Reading a binder against a Rad51-like domain, one mutation at a time

The surface that the binder covers is a greasy patch with charged edges, built from helices, strands and loops. It belongs to the DNA recombination and repair protein Rad51-like C-terminal domain-containing protein from Prosthecobacter sp. The binder is a small protein of 93 residues. Everything here is computed: the structures are models, and an interface score from a structure predictor, not a laboratory assay, decides each outcome. Whether any of these designs really binds is unknown.

Target sequence: MVPGRLVEIVGLATSLVIQQFLHGQKAALIDGADAFEPASLNAADLLRLLWIRCSKASEAIRAADLLLRDGNLPIVLIDLRLLPQRELFALPSSVWHRLRMLAERGGAAVAVFSPCKIVACAAQRWMSDGRHSPASIGLAA

Starting binder sequence: MSADEKLVENLRKEFGGEVEITPFWDFPSYSKDLEEQKKEVEKKLEATEKKYEEAKKKGASEKELKWLESEIESKKALIKALERDIEEERRRQ

Predicted structure:
């Protein structure tokens, strides 16, 4: 994860992919589909995790905005993979530009997990085909 | 009040219960009972296996089937890891 950058990871990856983004740092996970299994992380990583479970795209965006304006967490993970795609497509592009700006100003590393391309302004985008282990997605350190 | 506590308070004010918030300090309760964690993952594995079989019968796309297979493999690996942790915990008693 690169501080101050917003990246998009496209595809239906397994829950284990999220642990690869934590890097022993404090993080928030905005979980849009209850896809996260706490048992998948060791105790140290769990103590560094703020877990927010939501069911609407608007809730995920509001949470991300608040977290990035707060600025205390170095990592913000936004899992939109199982949210209704109609809600995701209804989000104006200005939402993503604002989140990118907040990440750049505050120095947070942001990853958006999406079912399809929705973050046009992402600094980097990876495509997950779901055929291989999460390590094969090519995530930057 | 710490910065983390203030952040969680602000989240609760913003959402008022619309979302479920599990703050950093609540996670020790999730890791206390490894047997319960294993049982929960086993239940989810069984449900995922049923979804896979149903999707296969309905002629679901290869992409969907591969995602379900990956979820099944991940849950099986997690169960094995929990089994090892449970055995180690018992030896320390």
């Amino acid at each position: 994860m690169v501080p101050g950058r917003l990246v998009e990871i496209v595809g239906l990856a397994t829950s284990l992919v999220i642990q690869q983004f934590l890097h022993g740092q404090k993080a928030a996970l905005i979980d849009g589909a209850d896809a996260f299994e706490p048992a998948s992380l060791n105790a140290a990583d769990l103590l560094r995790l703020l877990w927010i479970r939501c069911s609407k795209a608007s809730e995920a965006i509001r949470a991300a905005d608040l977290l990035l304006r707060d600025g205390n967490l170095p990592i913000v993970l936004i899992d939109l993979r199982l949210l209704p795609q109609r809600e995701l497509f209804a989000l104006p592009s200005s939402v993503w530009h604002r989140l990118r700006m907040l990440a750049e100003r505050g120095g947070a590393a942001v990853a958006v997990f999406s079912p399809c391309k929705i973050v046009a302004c992402a600094a980097q985008r990876w495509m997950s085909d779901g055929r291989h282990s999460p390590a094969s997605i090519g995530l930057a350190a | 009040m710490s910065a983390d506590e203030k952040l969680v308070e602000n989240l609760r004010k913003e959402f008022g219960g619309e979302v479920e918030i599990t703050p950093f300090w609540d996670f020790p309760s999730y890791s206390k009972d490894l047997e319960e964690q294993k049982k929960e993952v086993e239940k989810k594995l069984e449900a995922t296996e049923k979804k896979y079989e149903e999707a296969k019968k309905k002629g679901a796309s290869e992409k969907e089937l591969k995602w379900l297979e990956s979820e099944i493999e991940s849950k099986k690996a997690l169960i094995k890891a929990l089994e090892r942790d449970i055995e180690e915990e018992r030896r320390r008693q």

On the target, Leu49 to Arg53 form a strand at the centre of the patch. Leu66 and Leu67 lie on a helix to one side, and Pro38, Ala39, Ala43 and Leu46 lie on helices to the other. Lys26, Arg48, Arg53 and Arg62 supply positive charge, Glu59 and Asp70 negative. The binder sets its helix 1 against Leu66 and Leu67, and its short strand pairs backbone to backbone with Trp51 and Arg53. Its loops and helix 3 reach other parts of the site.

Each step below starts from the best design so far.

Problem: Estimate whether Ser74Gln/Leu78Ala, both on binder helix 3, is predicted to improve, impair or maintain binding.

Solution: Likely maintains; the starting design stays. Ser74 touches target Leu16, while Gln74 touches Thr14 instead. Leu78 rests on Glu37, Ala39 and Ser40, but Ala78 only grazes Glu37. Binder Lys44 also loses its salt bridge with Glu37. Perhaps these contacts count for little in this pose.

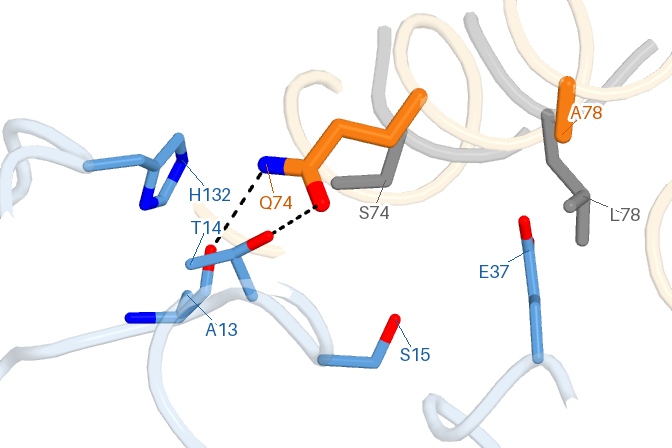
Ser74Gln/Leu78Ala near target Ala13, Thr14 and Glu37, with the old side chains gray, the new ones orange and the target's residues blue. Only one of the repeated predictions is pictured each time, with dashes for its possible hydrogen bonds; some don't hold up in repeat predictions, and the text doesn't count them.

Problem: My colleague thinks that Pro28Gly/Ala81Ile, in a loop and on helix 3, makes the binder bind more poorly than the best design so far. Is that the prediction?

Solution: No, much stronger binding is predicted, and both mutations are kept. Pro28 rests on target Leu47, which Gly28 merely brushes. Ala81 has no lasting contact, whereas Ile81 reaches Pro38, Ala39, Asn42 and Ala43. The larger greasy side chain probably suits this patch, but the whole pose shifts and the two mutations are not separated.

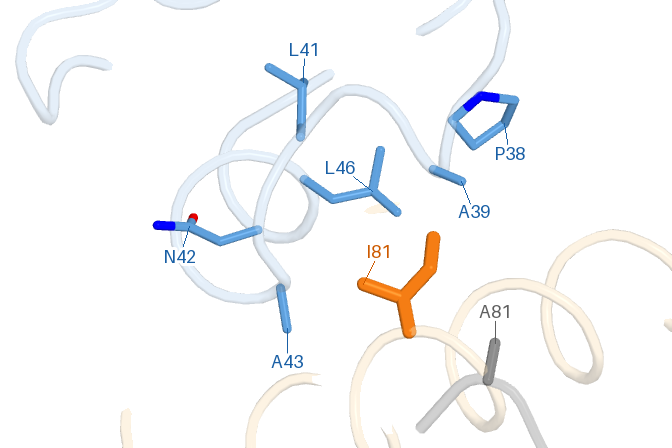
Ala81Ile near target Pro38, Ala39, Asn42 and Ala43.

Problem: State whether Phe15Asp/Glu20Ala/Phe24Leu/Gln37Met, spread over helix 1, the strand, a loop and helix 2, is predicted to be favourable or unfavourable for binding.

Solution: Unfavourable, by a large margin, so none is kept. Phe15 covers Glu59, Arg62 and Ala63; Asp15 keeps only polar links to Arg62. Ala20 holds the backbone pairing with Arg53 but loses Glu20's salt bridge. Leu24 gives up Phe24's contact with Pro38, and Met37 still meets Leu47. Lost greasy cover and lost charge pairing may both contribute.

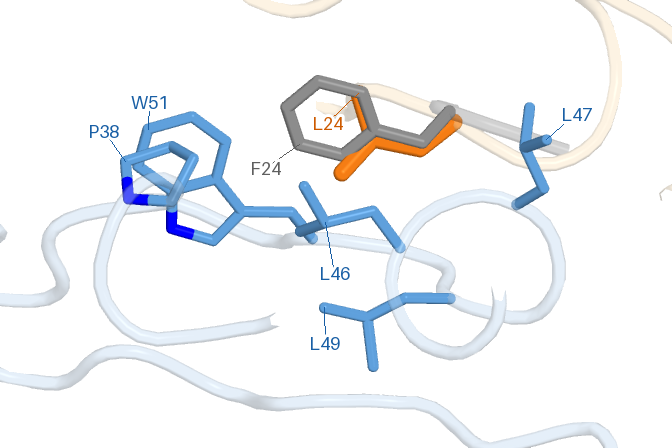
Phe24Leu near target Pro38, Leu46, Leu49 and Trp51.

Problem: Estimate whether Glu69Lys, on helix 3, is predicted to improve, impair or maintain binding.

Solution: Likely maintains, and the best design so far is unchanged. Neither Glu69 nor Lys69 has a lasting contact with the target, so even a reversed charge probably has little to act on here.

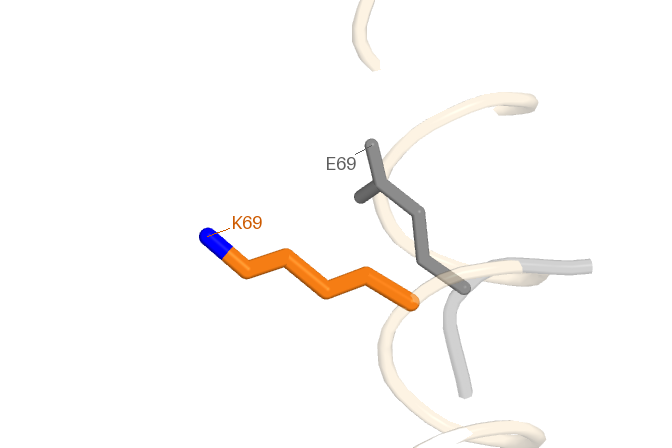
Glu69Lys, with no target residue close enough to be drawn.

Problem: Would you agree with my colleague that Glu18Asp/Trp25Phe, both in loops, is predicted to bind more poorly than the best design so far?

Solution: No, binding is predicted to be comparable, and neither mutation is carried forward. Glu18 forms a salt bridge with target Arg62; the shorter Asp18 just grazes Glu59. Phe25 keeps Trp25's contacts with Arg48, Leu49, Leu50 and Leu73, and its backbone bond to Leu49. One aromatic ring seems able to stand in for the other.

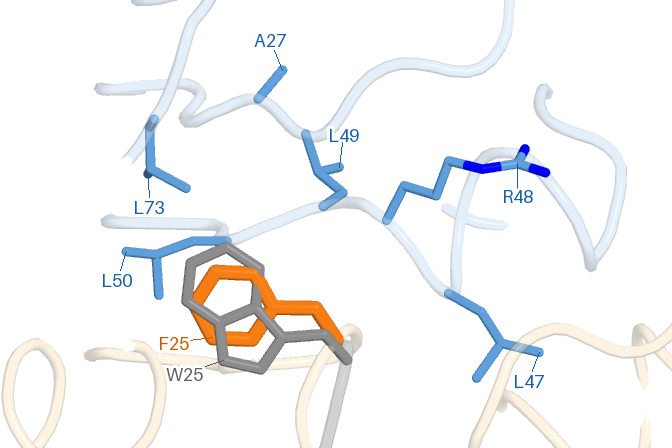
Trp25Phe near target Arg48, Leu49, Leu50 and Leu73.

Problem: Is Glu20Pro/Gly28Met/Ala55Leu/Arg84Lys, in the strand, a loop, helix 2 and helix 3, predicted to be favourable or unfavourable for binding?

Solution: Unfavourable, and strongly so; all four are dropped. Pro20 loses the salt bridge with target Arg53, though a backbone bond remains. Arg84's side chain bonds to the backbone of Ala39 and Leu41, but Lys84 only skims Ala39. Met28 still just brushes Leu47, and position 55 faces no target residue in either form. The lost polar links are a plausible cause, not an isolated one.

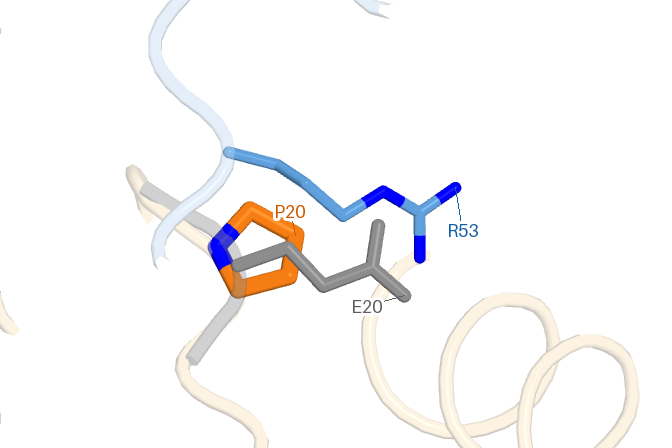
Glu20Pro near target Arg53.

Problem: Estimate whether Val19Ile/Glu20Gly/Arg84His/Asp85Gly, covering a loop, the strand and helix 3, is predicted to improve, impair or maintain binding.

Solution: Likely impairs, by a large margin, and the best design so far stands. Ile19 loses Val19's contact with Ile52 but keeps Cys54 and Glu59. Gly20 keeps only the backbone pairing with Arg53. His84 and Gly85 have no lasting contacts, whereas Asp85 touches Asn42 and its side chain bonds to the backbone of Ala43. Again, the loss of several polar links may explain the fall.

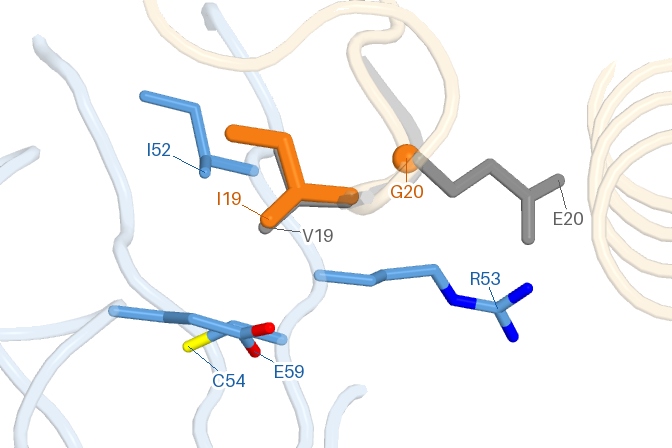
Val19Ile/Glu20Gly near target Ile52, Arg53, Cys54 and Glu59.

Problem: My colleague expects Ala3Leu/Phe24Glu, on helix 1 and in a loop, to bind more poorly than the best design so far. Does the prediction agree?

Solution: Yes, much more poorly, and both mutations are left out. Ala3 only grazes target Asn72, while Phe24 sits against Pro38, Leu46 and Trp51. The model finds no trustworthy placement for the variant, so its new contacts cannot be read. Putting a charged side chain among greasy ones is a likely reason.

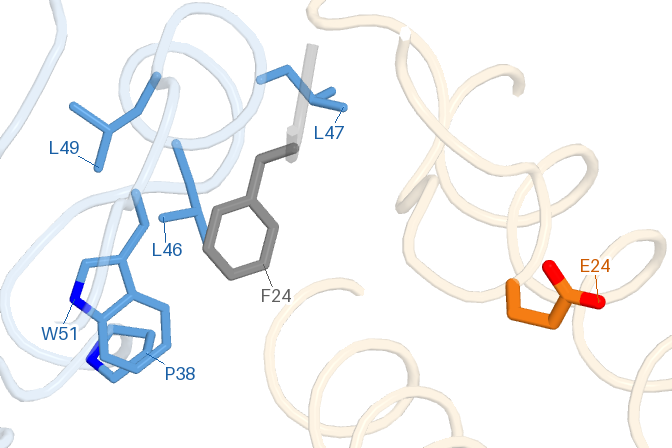
Phe24Glu near target Pro38, Leu46, Leu49 and Trp51.

Problem: State whether Val8Ile/Phe15Ile/Phe27Leu/Ile81Met, on helix 1, in a loop and on helix 3, is predicted to be favourable or unfavourable for binding.

Solution: Unfavourable, by a wide margin; none is kept. Ile8 gains target Leu50, which Val8 only brushes. Ile15 loses Phe15's contact with Arg62. Position 27 grazes Leu47 either way. Met81 swaps Asn42 and Ala43 for Leu46. With gains and losses this mixed, the contacts don't account for so large a drop.

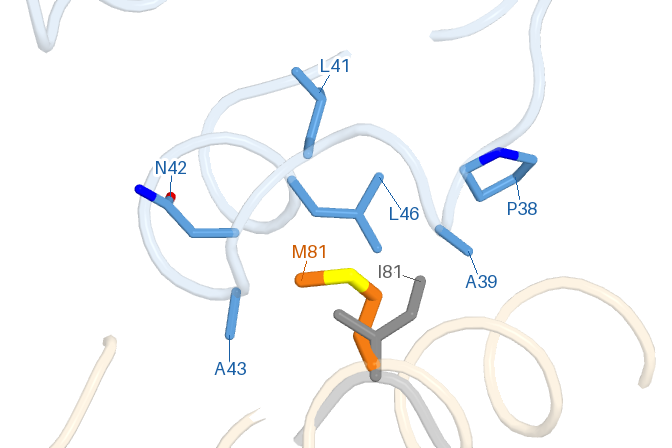
Ile81Met near target Pro38, Ala39, Asn42, Ala43 and Leu46.

Problem: Estimate whether Glu14Asn/Glu20Ser, on helix 1 and in the strand, is predicted to improve, impair or maintain binding.

Solution: Likely maintains, so the best design so far stays as it is. Glu14 has a salt bridge with target Arg62, and Asn14 a hydrogen bond. Likewise, Ser20 replaces the salt bridge to Arg53 with a hydrogen bond and keeps the backbone pairing. Polar links without full charge may be enough here.

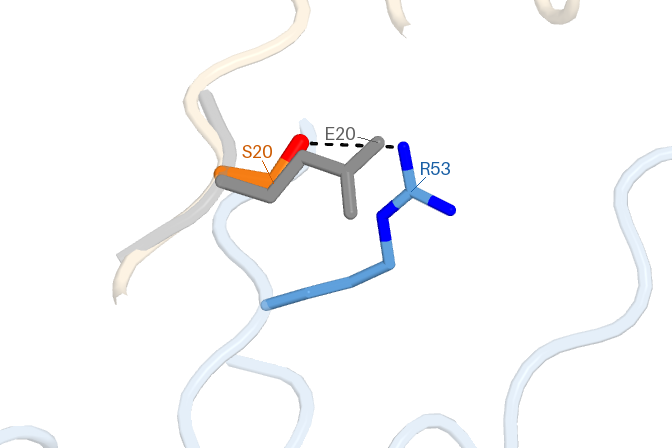
Glu20Ser near target Arg53.

Problem: Is it the prediction, as my colleague thinks, that Ala3Pro/Glu20Asp/Phe27Leu/Tyr30Glu, on helix 1, in the strand and in a loop, binds more poorly than the best design so far?

Solution: No, it is predicted to bind more strongly, and all four mutations are kept. Asp20 preserves both the backbone pairing and the salt bridge with target Arg53. Pro3 still only grazes Asn72, Leu27 still only grazes Leu47, and position 30 has no lasting contact before or after. Binder Asn10 gains Leu66. These contacts scarcely explain the gain, and no single mutation can claim it.

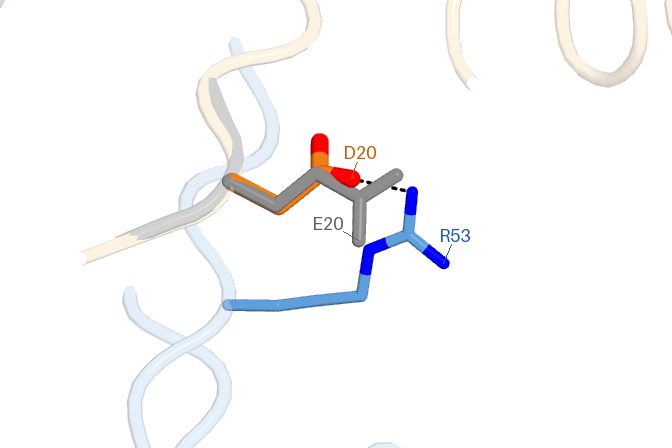
Glu20Asp near target Arg53.

Problem: Is Leu7Tyr/Trp25Asp, on helix 1 and in a loop, predicted to be favourable or unfavourable for binding?

Solution: Unfavourable, by a large margin, so both are rejected. Tyr7 keeps Leu7's contacts with target Leu67, Asp70 and Leu73, and its side chain adds bonds to the backbone of Asn72 and Leu73. Asp25 loses Trp25's contacts with Arg48, Leu49, Leu50 and Leu73, meeting Leu47 instead, and the pose shifts. An acid replacing an aromatic ring beside leucines is the likelier problem.

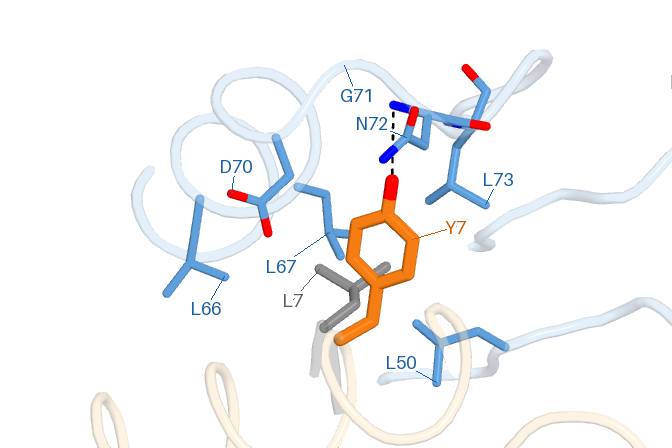
Leu7Tyr near target Leu67, Asp70, Asn72 and Leu73.

Problem: Estimate whether Val19Glu/Ser70Arg, in a loop and on helix 3, is predicted to improve, impair or maintain binding.

Solution: Likely impairs, plainly though not drastically; neither is kept. Val19 touches target Ile52, Cys54 and Glu59, and Glu19 holds none of them. Ser70 grazes Arg53, while Arg70 has no lasting contact. Glu18 also loses its salt bridge with Arg62. Repulsion between Glu19 and Glu59 may play a part.

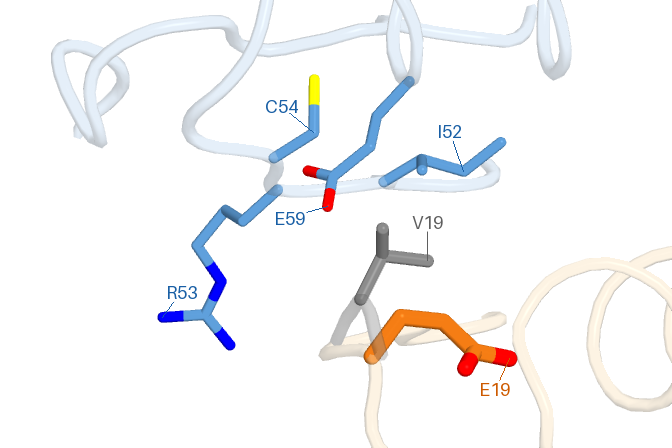
Val19Glu near target Ile52, Arg53, Cys54 and Glu59.

Problem: My colleague predicts that Glu18Asp/Asp85Gly, in a loop and on helix 3, binds more poorly than the best design so far. Do you agree?

Solution: Yes, much poorer binding is predicted, and the pair is discarded. Asp18 loses the salt bridge with target Arg62. Gly85 loses Asp85's contact with Asn42 and its side-chain bond to the backbone of Ala43. Glu18Asp was tolerated earlier beside Trp25Phe, so suspicion falls on the lost Asp85 side chain, though no step tests it alone.

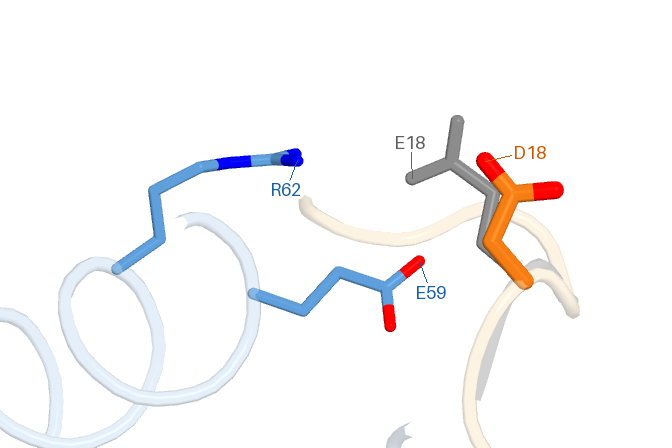
Glu18Asp near target Glu59 and Arg62.

Problem: State whether Gly28Ala, in a loop, is predicted to be favourable or unfavourable for binding.

Solution: Favourable, and the mutation is kept. Gly28 only grazes target Leu47, whereas Ala28 rests on it. Nearby, binder Glu30 gains a salt bridge with Arg48, although Val19 loses Ile52. As the only change, Gly28Ala earns the credit, perhaps because its small greasy side chain suits Leu47.

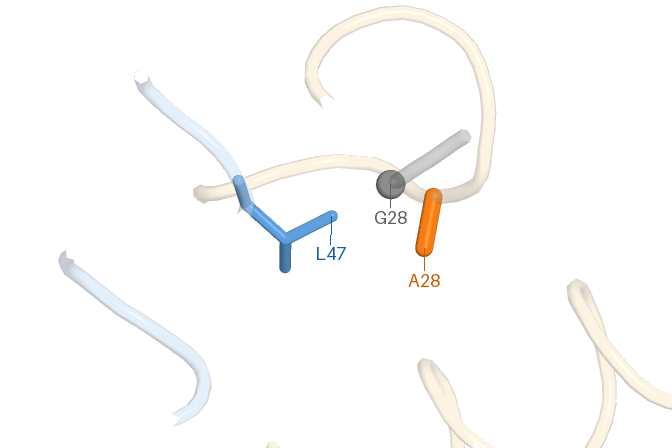
Gly28Ala near target Leu47.

Problem: Estimate whether Val8Phe/Phe15Trp, both on helix 1, is predicted to improve, impair or maintain binding.

Solution: Likely impairs, and greatly, so the best design so far remains. Trp15 keeps Phe15's contacts with target Glu59, Arg62 and Ala63, while Phe8 loses Val8's light touch on Leu50. Elsewhere, Leu7 loses Leu73 and Asn10 loses Leu66. Two bulkier side chains may crowd the helix, but the contacts alone do not settle it.

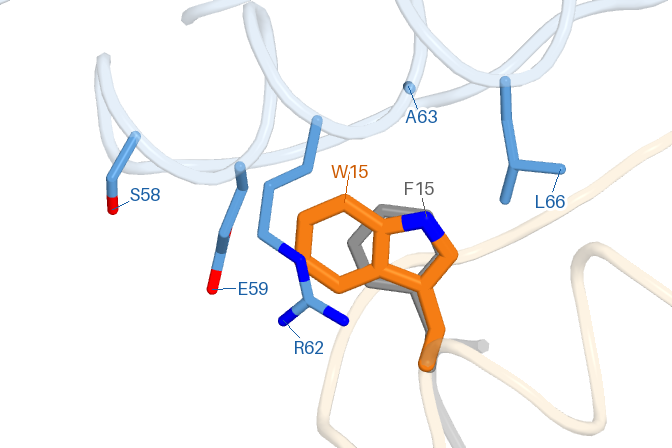
Phe15Trp near target Glu59, Arg62, Ala63 and Leu66.

The overall best is therefore the design with Gly28Ala. Relative to the start it carries Ala3Pro, Glu20Asp, Phe27Leu, Pro28Ala, Tyr30Glu and Ala81Ile, and it is predicted to bind far better.

Final binder sequence: MSPDEKLVENLRKEFGGEVDITPFWDLASESKDLEEQKKEVEKKLEATEKKYEEAKKKGASEKELKWLESEIESKKALIKILERDIEEERRRQ

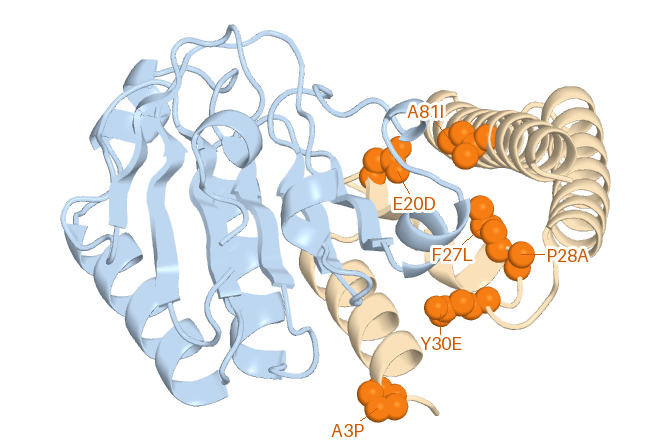
The whole final complex, with the target pale blue, the binder pale orange and the side chains that differ from the start shown as orange spheres.

What does this target want from a binder? The predictions favor greasy side chains over its greasy patch: Leu7 and Leu11 on helix 1, Phe24 between Pro38 and Trp51, and Ile81 against Pro38, Ala39 and Ala43. Position 25 accepts Trp or Phe, but the variant with Asp fared badly. Phe15 looks worth keeping, since every variant that replaced it fell far, always with other changes alongside. Position 28 favors small Ala over Gly.

The positive charges want polar partners. Position 20 works with Glu, Asp or Ser, which all keep a side-chain link to Arg53; the variants with Ala, Pro or Gly there all dropped sharply, though never through that mutation alone. Position 14 can be Glu or Asn facing Arg62. Arg84 and Asp85 seem worth preserving for their bonds to the target's backbone.

The predictions advise against charge in the greasy contacts at 24 and 25, and against an acid at 19, near Glu59. Those warnings come from combined mutations, so they remain probable, not proven. Position 69, away from the target, appears free to vary.